Mutating a nanobody against a PTS EIIA domain

The target was a PTS EIIA type-2 domain-containing protein from Furfurilactobacillus, possibly a single domain of it: MIDSQELFFMSLSSSDSSLDAFQTMAQRLSQLQRVSDVDAFTDLIVKREAQGLTMIAPQILMPHAVGSVVLKNTVLVGLFPTLQHWNRGLSVRLIVMLATPNAAAAQNDPQLMTLLTKLADEQVTEKLVAQKTVSQVQLLLQ

The starting binder was a nanobody of 118 residues: QVQLVESGGGMVQPGGSLRLSCAASGFSVGNAALSWVRRAPGKGPEWVSTISGSEGLSNYADSVKGRFTISRDNAKNTLYLQMNSLKPEDTALYYCAALDFSTFELHWGQGTQVTVSS

The two are predicted to dock like this:
């Protein structure tokens, strides 16, 4: 693997809404110096989610944004302590938040391609949502 | 509507070569990010290679670097994978995949079987 770190992990607190979770994760991305503007990034995420849910597997949501507010390709994985039940019957245990400055940066990133390929495997996604800690999730994805 | 159809698989001896083809429809290969992904027996999918859109930059998994070459022919709207110095561990079902950058979903073909028999 190229030695640039772009995959990060956090534990999430239970949340009544997807917006609160997205805002919390956007703040973490700003602390990691991966986005330049929390509100602008969150707006991109919300706008994309409004076009259709980004569920990639049962209990796994993959919200994402493309824009110059993103300084570097980043994936932030958040694990809730329990399954969250949000509006419209949405049930989420894990968020895989993807952030990229532009489409070309994403296309030319072997680490991102490897991750997306792993997440297409239902055996992997079933294991991910069964983990109790974010450290266990990290071991499955690294 | 996006369709991807792989062909060119078969049986080959270790050290041999094979060229896979992926015929695309519903979009132009010259402006899309296209990948090869493989599934070995009893294993999940493994990313092999990607060729980027208009710039045509290529990236490879470490396990195939130097042996495999991804390419495309825009006039035929076809993606290729040239596989040289094949090893038994390259035995797998090989899929052509297109990455949708609005959803970050991989769209797959049916796959073509490559068997490297010892």
């Amino acid at each position: 693997m190229i030695d640039s770190q772009e995959l990060f992990f956090m534990s999430l607190s239970s949340s009544d809404s997807s917006l609160d979770a997205f805002q919390t994760m956007a703040q973490r991305l700003s602390q990691l110096q991966r986005v330049s503007d929390v509100d602008a990034f969150t707006d991109l995420i919300v706008k994309r989610e409004a076009q259709g849910l980004t569920m990639i597997a049962p209990q796994i949501l993959m919200p994402h944004a493309v824009g110059s507010v993103v300084l570097k390709n980043t994936v932030l994985v958040g694990l809730f302590p329990t399954l969250q039940h949000w509006n419209r019957g949405l049930s989420v245990r894990l968020i895989v938040m993807l952030a990229t400055p532009n489409a070309a940066a994403a296309q030319n990133d072997p680490q991102l391609m490897t991750l997306l390929t792993k997440l297409a495997d239902e055996q992997v996604t079933e294991k991910l949502v069964a983990q109790k800690t974010v450290s266990q999730v990290q071991l499955l994805l690294q | 509507q996006v369709q991807l159809v792989e062909s060119g698989g078969g049986m080959v001896q270790p050290g041999g070569s094979l060229r896979l083809s992926c015929a695309a429809s519903g979009f132009s290969v010259g402006n899309a990010a296209l990948s090869w992904v493989r599934r070995a027996p009893g294993k999940g999918p493994e990313w092999v290679s990607t060729i980027s859109g208009s710039e045509g930059l290529s990236n490879y998994a470490d396990s195939v670097k130097g042996r495999f070459t991804i390419s495309r022919d825009n006039a035929k709207n076809t993606l290729y994978l040239q596989m040289n110095s094949l090893k038994p561990e390259d035995t797998a079902l090989y899929y052509c995949a297109a990455l949708d950058f609005s959803t970050f979903e991989l769209h797959w073909g049916q796959g073509t079987q490559v068997t490297v028999s010892s």

The site lay mainly on a helical stretch of the target running from Ala106 to Asp121. The binder's CDR1 and CDR2 loops met target Gln107, Asn108 and Pro110, while its framework residues Pro45, Trp47 and Trp108 lay along target Pro110, Met113, Thr117, Ala120 and Asp121. CDR3 touched the same stretch and also reached target Arg48, Ile56, His64 and Leu98. Numbering is sequential along each chain and follows no antibody scheme.

All structures and binding effects described here were computed, and none was measured. Each design was made from, and compared with, the best one so far, called the parent.

The first design combined Ala33Leu in CDR1 with Leu57Ala in CDR2, and recognition of the target was predicted to deteriorate sharply. In the parent, binder Ala33 rested against target Gln107 and binder Leu57 against target Asn108. The mutations added bulk at one contact and removed it at the other, but no reliable complex emerged to show which mattered. The parent was kept.

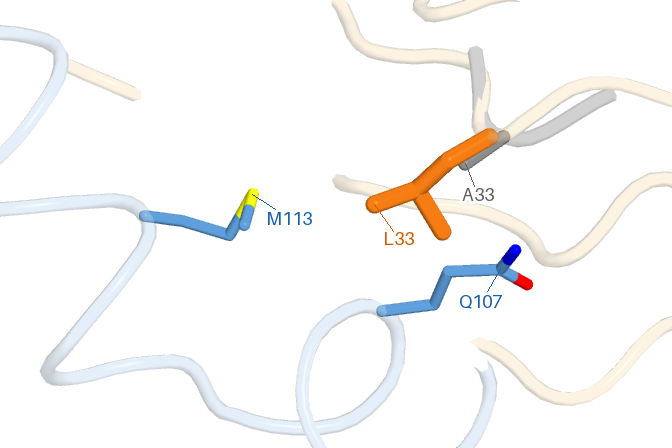
Ala33Leu is overlaid on the parent's pose, with the old side chain gray, the new one orange, and target Gln107 and Met113 blue. These views use one predicted model apiece and draw its polar contacts as dashes; some don't hold up in repeat predictions, and the text doesn't count them.

Introducing Ala33Leu with Ser54Glu greatly decreased the predicted affinity. Binder Ser54, in CDR2, had no consistent partner on the target, and the mutant could not be placed with confidence. Suspicion fell on the leucine shared with the previous design, although neither pair isolated it.

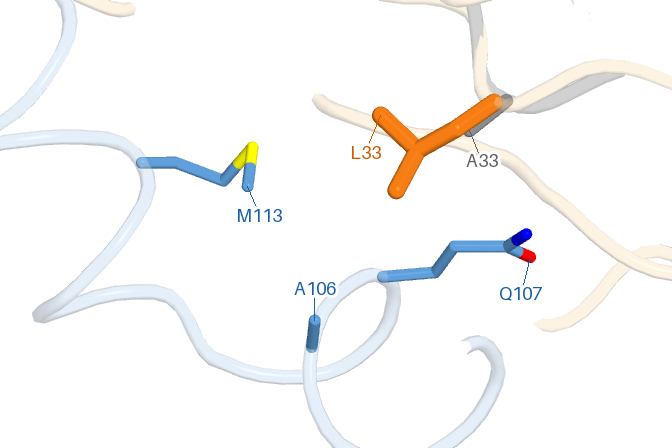
Ala33Leu is overlaid on the parent's pose beside target Ala106, Gln107 and Met113.

For Asn59Asp in CDR2 with Ser102Arg in CDR3, predicted binding moved in neither direction. Binder Asn59 had lain against target Pro110, and the backbone of binder Ser102 had hydrogen-bonded to target Arg48 and His64. The new aspartate only grazed target Met1, and the arginine only grazed His64. Elsewhere, binder Trp47 traded target Met113 for Thr114, while binder Ala33 and Thr50 picked up target Met113 and Pro110, respectively. These gains may have offset the losses, and the parent stayed.

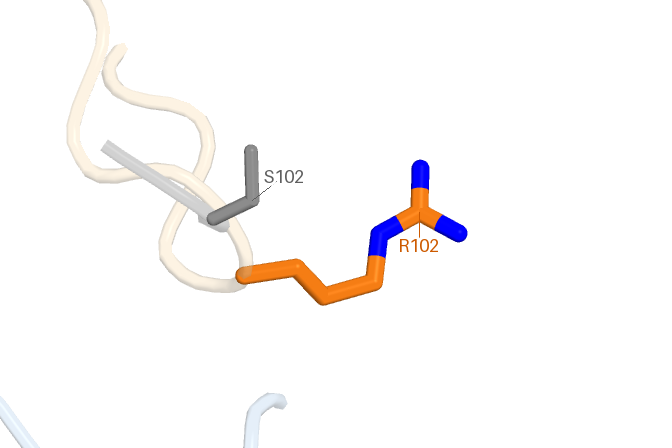
Ser102Arg is shown with no target residue near enough to be drawn.

With Ser35Arg in CDR1 and Phe101Leu in CDR3, the modelled complex seemed far more loosely bound. Binder Ser35 had brushed target Met113, and binder Phe101 had leaned on target Ala106 and Gln107. A long, charged arginine might fit poorly beside a nonpolar methionine, but without a trustworthy structure its effect could not be separated from the loss of the ring.

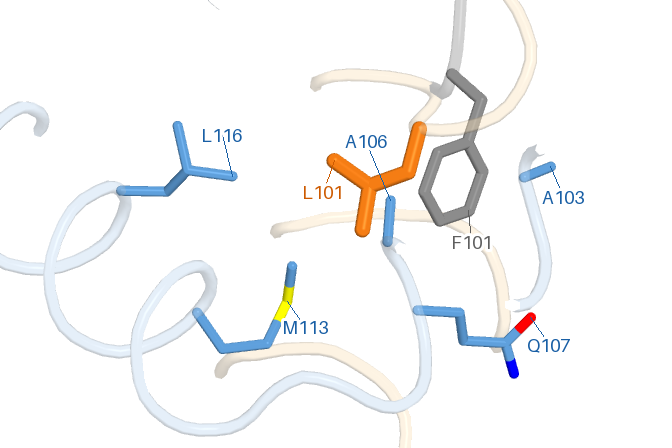
Phe101Leu is shown with target Ala103, Ala106, Gln107, Met113 and Leu116.

Carrying Ala33Leu and Ser52Phe, the binder was impaired in predicted binding. Its Ser52, in CDR2, had hydrogen-bonded to target Asn108, which a phenylalanine side chain cannot do. The new arrangement was uncertain, so contacts could not explain why the loss was milder than in the earlier Ala33Leu designs.

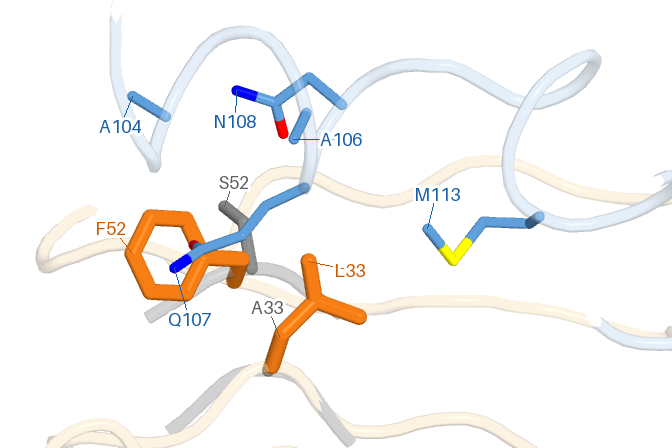
Ser52Phe and Ala33Leu are overlaid on the parent's pose near target Gln107, Asn108 and Met113.

When Thr50Gln in CDR2 and Leu106Tyr in CDR3 were made together, computed recognition deteriorated severely. Both original residues had made only light contact, Thr50 with target Gln107 and Met113, and Leu106 with target Leu116 and Thr117. The larger replacements may have crowded the helical surface, though no dependable pose was available to confirm this.

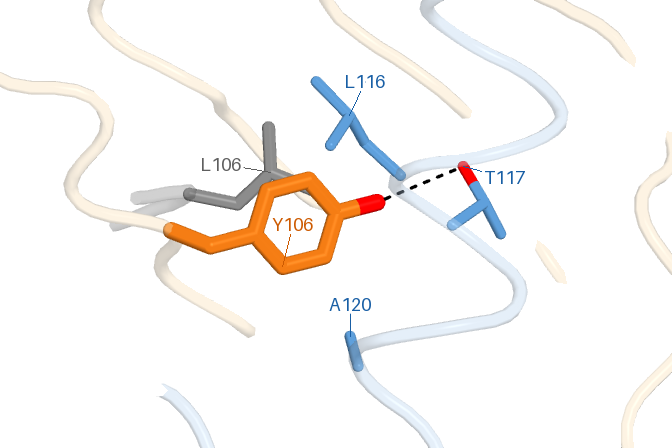
Leu106Tyr is shown with target Leu116, Thr117 and Ala120.

Introducing Ser52Leu alone greatly decreased the predicted affinity and left the binder's placement unresolved. Leucine has no hydroxyl to offer target Asn108 and takes up more room than serine. Together with the phenylalanine result, this suggested that binder position 52 suited a small polar residue.

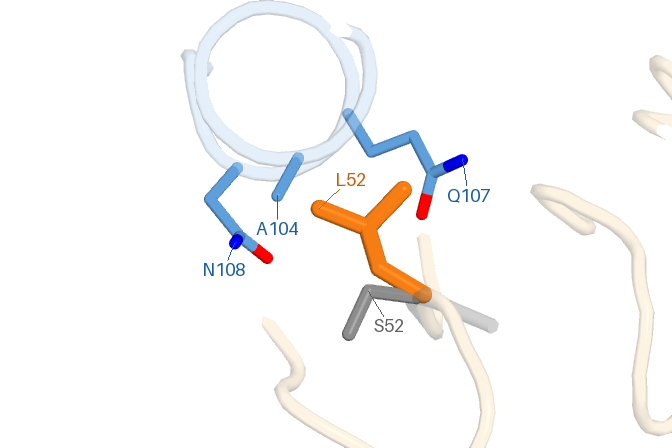
Ser52Leu is overlaid on the parent's pose beside target Ala104, Gln107 and Asn108.

For Leu106Glu, the direction of predicted binding was steeply downward, and no convincing complex was obtained. Although the binder's leucine had only skimmed target Leu116 and Thr117, a carboxylate there would probably lose water without gaining a charged partner. Even a light contact could thus be sensitive to chemistry.

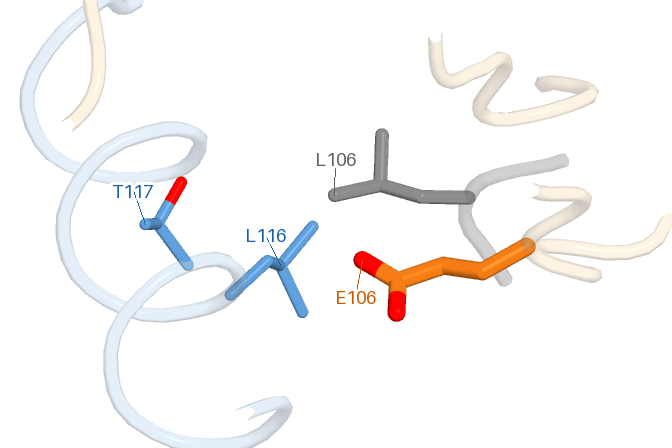
Leu106Glu is shown with target Leu116 and Thr117.

With Glu55Phe and Ser102Gln, the modelled complex seemed more loosely bound, and its geometry was uncertain. Binder Glu55, in CDR2, had made no lasting contact, and binder Ser102 had held target Arg48 and His64 through backbone atoms that glutamine also has. The old contacts did not explain the loss.

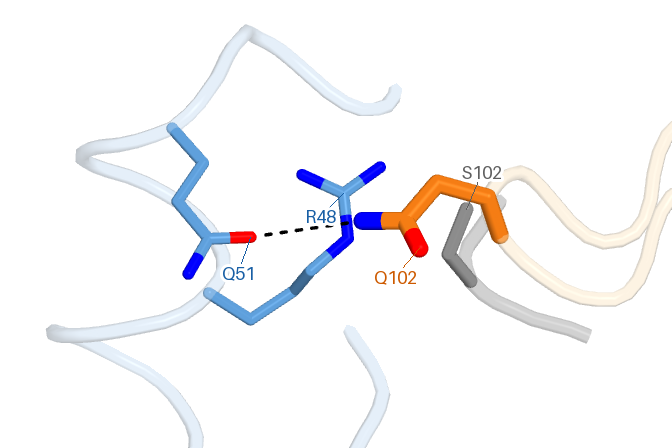
Ser102Gln is shown with target Arg48 and Gln51.

Carrying Ser35Gly, the binder was predicted to bind less well than the parent. Glycine kept the glancing contact with target Met113, but binder Trp47 lost its packing against target Thr117. The serine may therefore have helped to support the neighbouring framework surface.

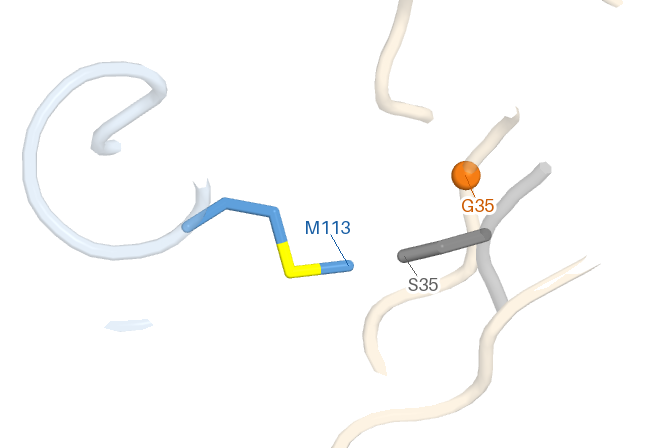
Ser35Gly is shown with target Met113.

When Ala33Leu was made by itself, predicted recognition deteriorated sharply, again without a reliable pose. This mutation was thus sufficient for a loss like those of the first two designs. Binder Ala33 probably sat too close to target Gln107 to leave room for leucine. The starting binder remained the parent.

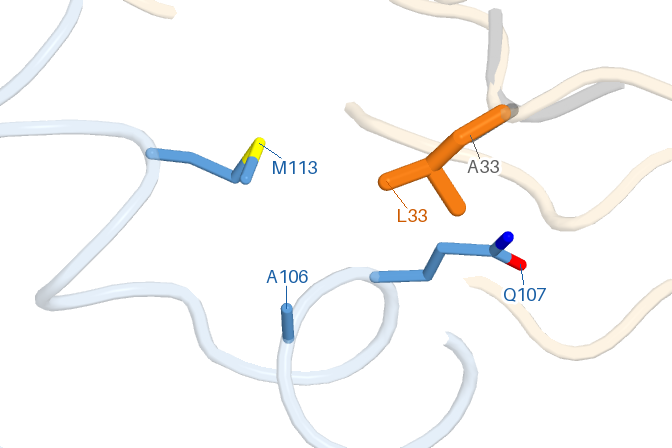
Ala33Leu is overlaid on the parent's pose near target Ala106, Gln107 and Met113.

Introducing Phe101Asp greatly increased the predicted affinity. Where the binder's ring had pressed against target Ala106 and Gln107, the aspartate formed a hydrogen bond to Gln107. A glutamine amide can donate to a carboxylate, so a short acceptor plausibly matched this polar spot better than a bulky hydrophobe. This design became the parent.

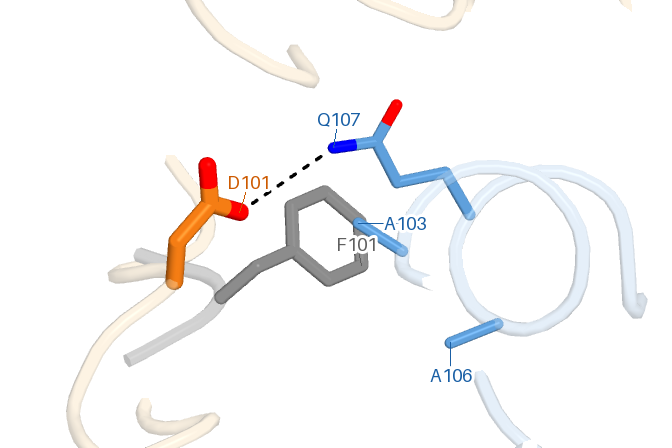
Phe101Asp is shown with target Ala103, Ala106 and Gln107.

For Leu57Asn with Glu105Ile, the direction of predicted binding was upward. Binder Asn57 made only faint contact with target Asn108, against which leucine had packed. In CDR3, binder Ile105 lay against target Ile56 as the glutamate had, but now paired one nonpolar side chain with another. A salt bridge also appeared between the binder's framework Arg39 and target Asp121. Either feature could have contributed, and neither mutation was tested alone. Both were carried forward.

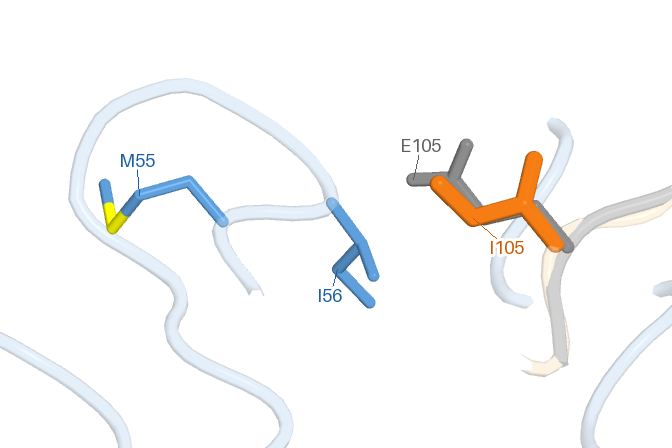
Glu105Ile is shown with target Met55 and Ile56.

With Gly53Tyr in CDR2 and Ser102Gln, the modelled complex seemed about as tightly bound as before. The binder's tyrosine packed against target Gln107 in place of glycine's backbone hydrogen bond, and binder Asp101 lost its own bond to that residue. The new packing may have compensated. Binder Gln102 kept the backbone bonds to target Arg48 and His64. Neither mutation was retained.

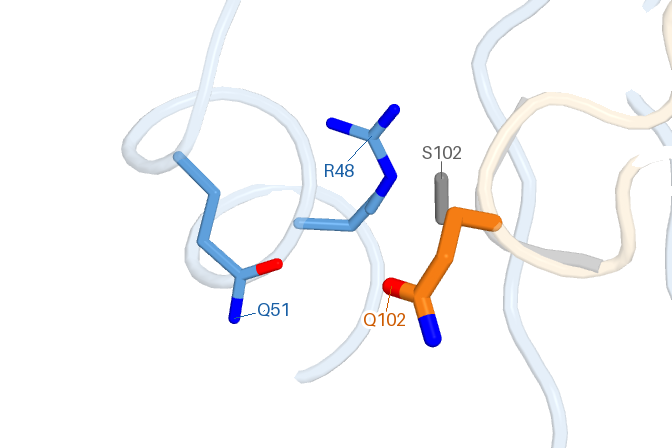
Ser102Gln is shown beside target Arg48 and Gln51.

Carrying Ser54Glu and Asn57Ile, the binder was improved in predicted binding. Its Ile57 restored packing against target Asn108, whereas position 54 had no stable contact before or after. The isoleucine offered the more visible explanation, but an indirect effect of the added charge could not be excluded. This design became the parent.

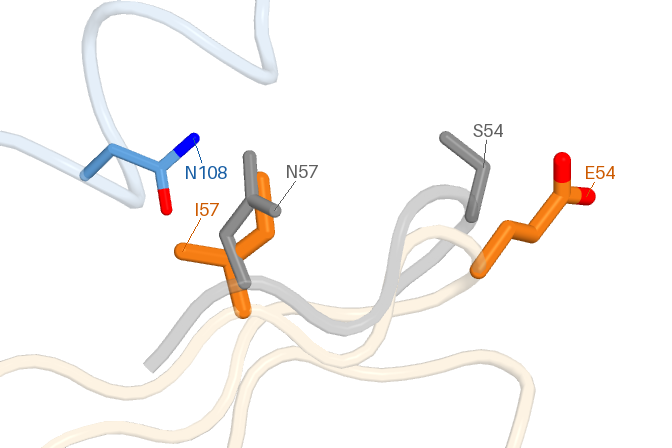
Asn57Ile and Ser54Glu are shown with target Asn108.

When Leu99Ile and Ser102Met were made in CDR3, computed recognition deteriorated. Binder Leu99 had lightly touched target Gln107, Met113 and Leu116, and the isoleucine settled onto Met113, as did binder Thr50. Binder Met102 preserved the backbone bonds to target Arg48 and His64, but binder Leu106 lost its packing on target Thr117. The loop may have shifted unfavorably despite its new contacts, and the parent was kept.

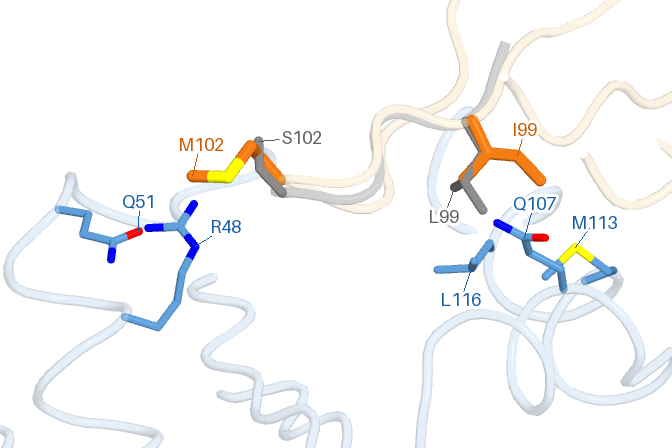
Ser102Met and Leu99Ile are shown with target Arg48, Gln51, Gln107, Met113 and Leu116.

Introducing Ser35Arg with Asn59Tyr greatly decreased the predicted affinity and gave no credible pose. In this parent, binder Asn59 both packed against and hydrogen-bonded to target Asn108, a fit that tyrosine might not reproduce. Arginine at binder position 35, near target Met113, again accompanied a large loss, though it was never tested alone.

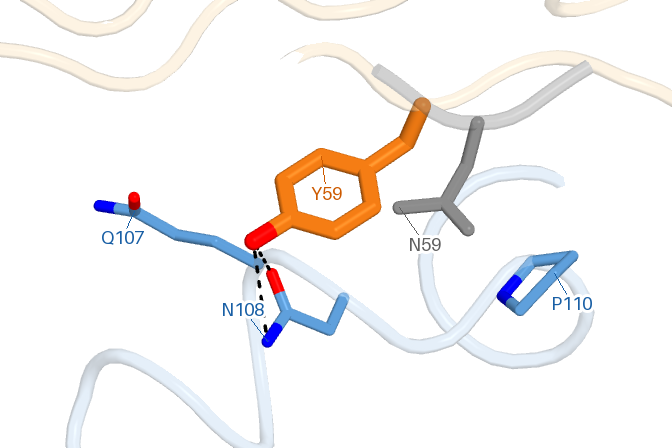
Asn59Tyr is shown with target Gln107, Asn108 and Pro110.

The best design of the series differed from the start by Ser54Glu, Leu57Ile, Phe101Asp and Glu105Ile. It was predicted to bind far better, and its interface was modelled with confidence.

Its sequence was: QVQLVESGGGMVQPGGSLRLSCAASGFSVGNAALSWVRRAPGKGPEWVSTISGEEGISNYADSVKGRFTISRDNAKNTLYLQMNSLKPEDTALYYCAALDDSTFILHWGQGTQVTVSS

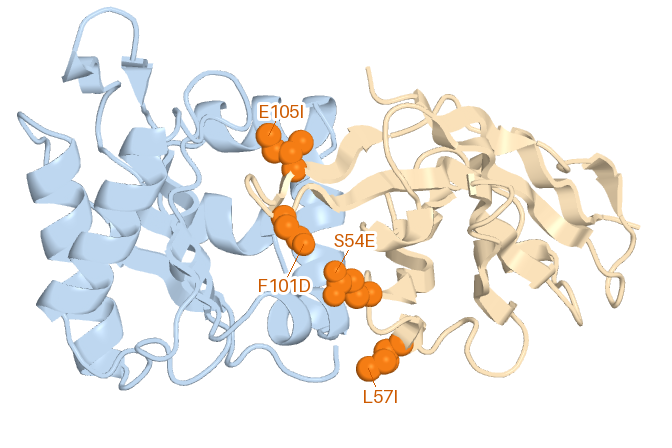
The final complex is shown with the target pale blue, the binder pale orange, and the side chains that differ from the start as orange spheres.

Around target Gln107 and Asn108, the predictions favored compact binder residues and hydrogen bonding. Asp101 had the clearest support, and was joined at Gln107 by binder Ala33, Ser52 and the backbone of Gly53. Target Asn108 took a hydrogen bond from binder Asn59 and packing from Ile57. Binder position 102 held target Arg48 and His64 through its backbone, and no design replacing its serine did better.

Elsewhere the predictions mostly favored nonpolar side chains. Binder Phe104 lay against target His64, Val66, Leu98 and Leu116, binder Ile105 against target Ile56, and binder Leu106 against target Leu116 and Thr117. The binder's framework Val37, Pro45, Trp47 and Trp108 covered the target from Pro110 to Asp121, with Arg39 adding the salt bridge. The changes to avoid in the binder were bulk at positions 33 and 52, a negative charge at 106, and glycine, or probably arginine, at 35.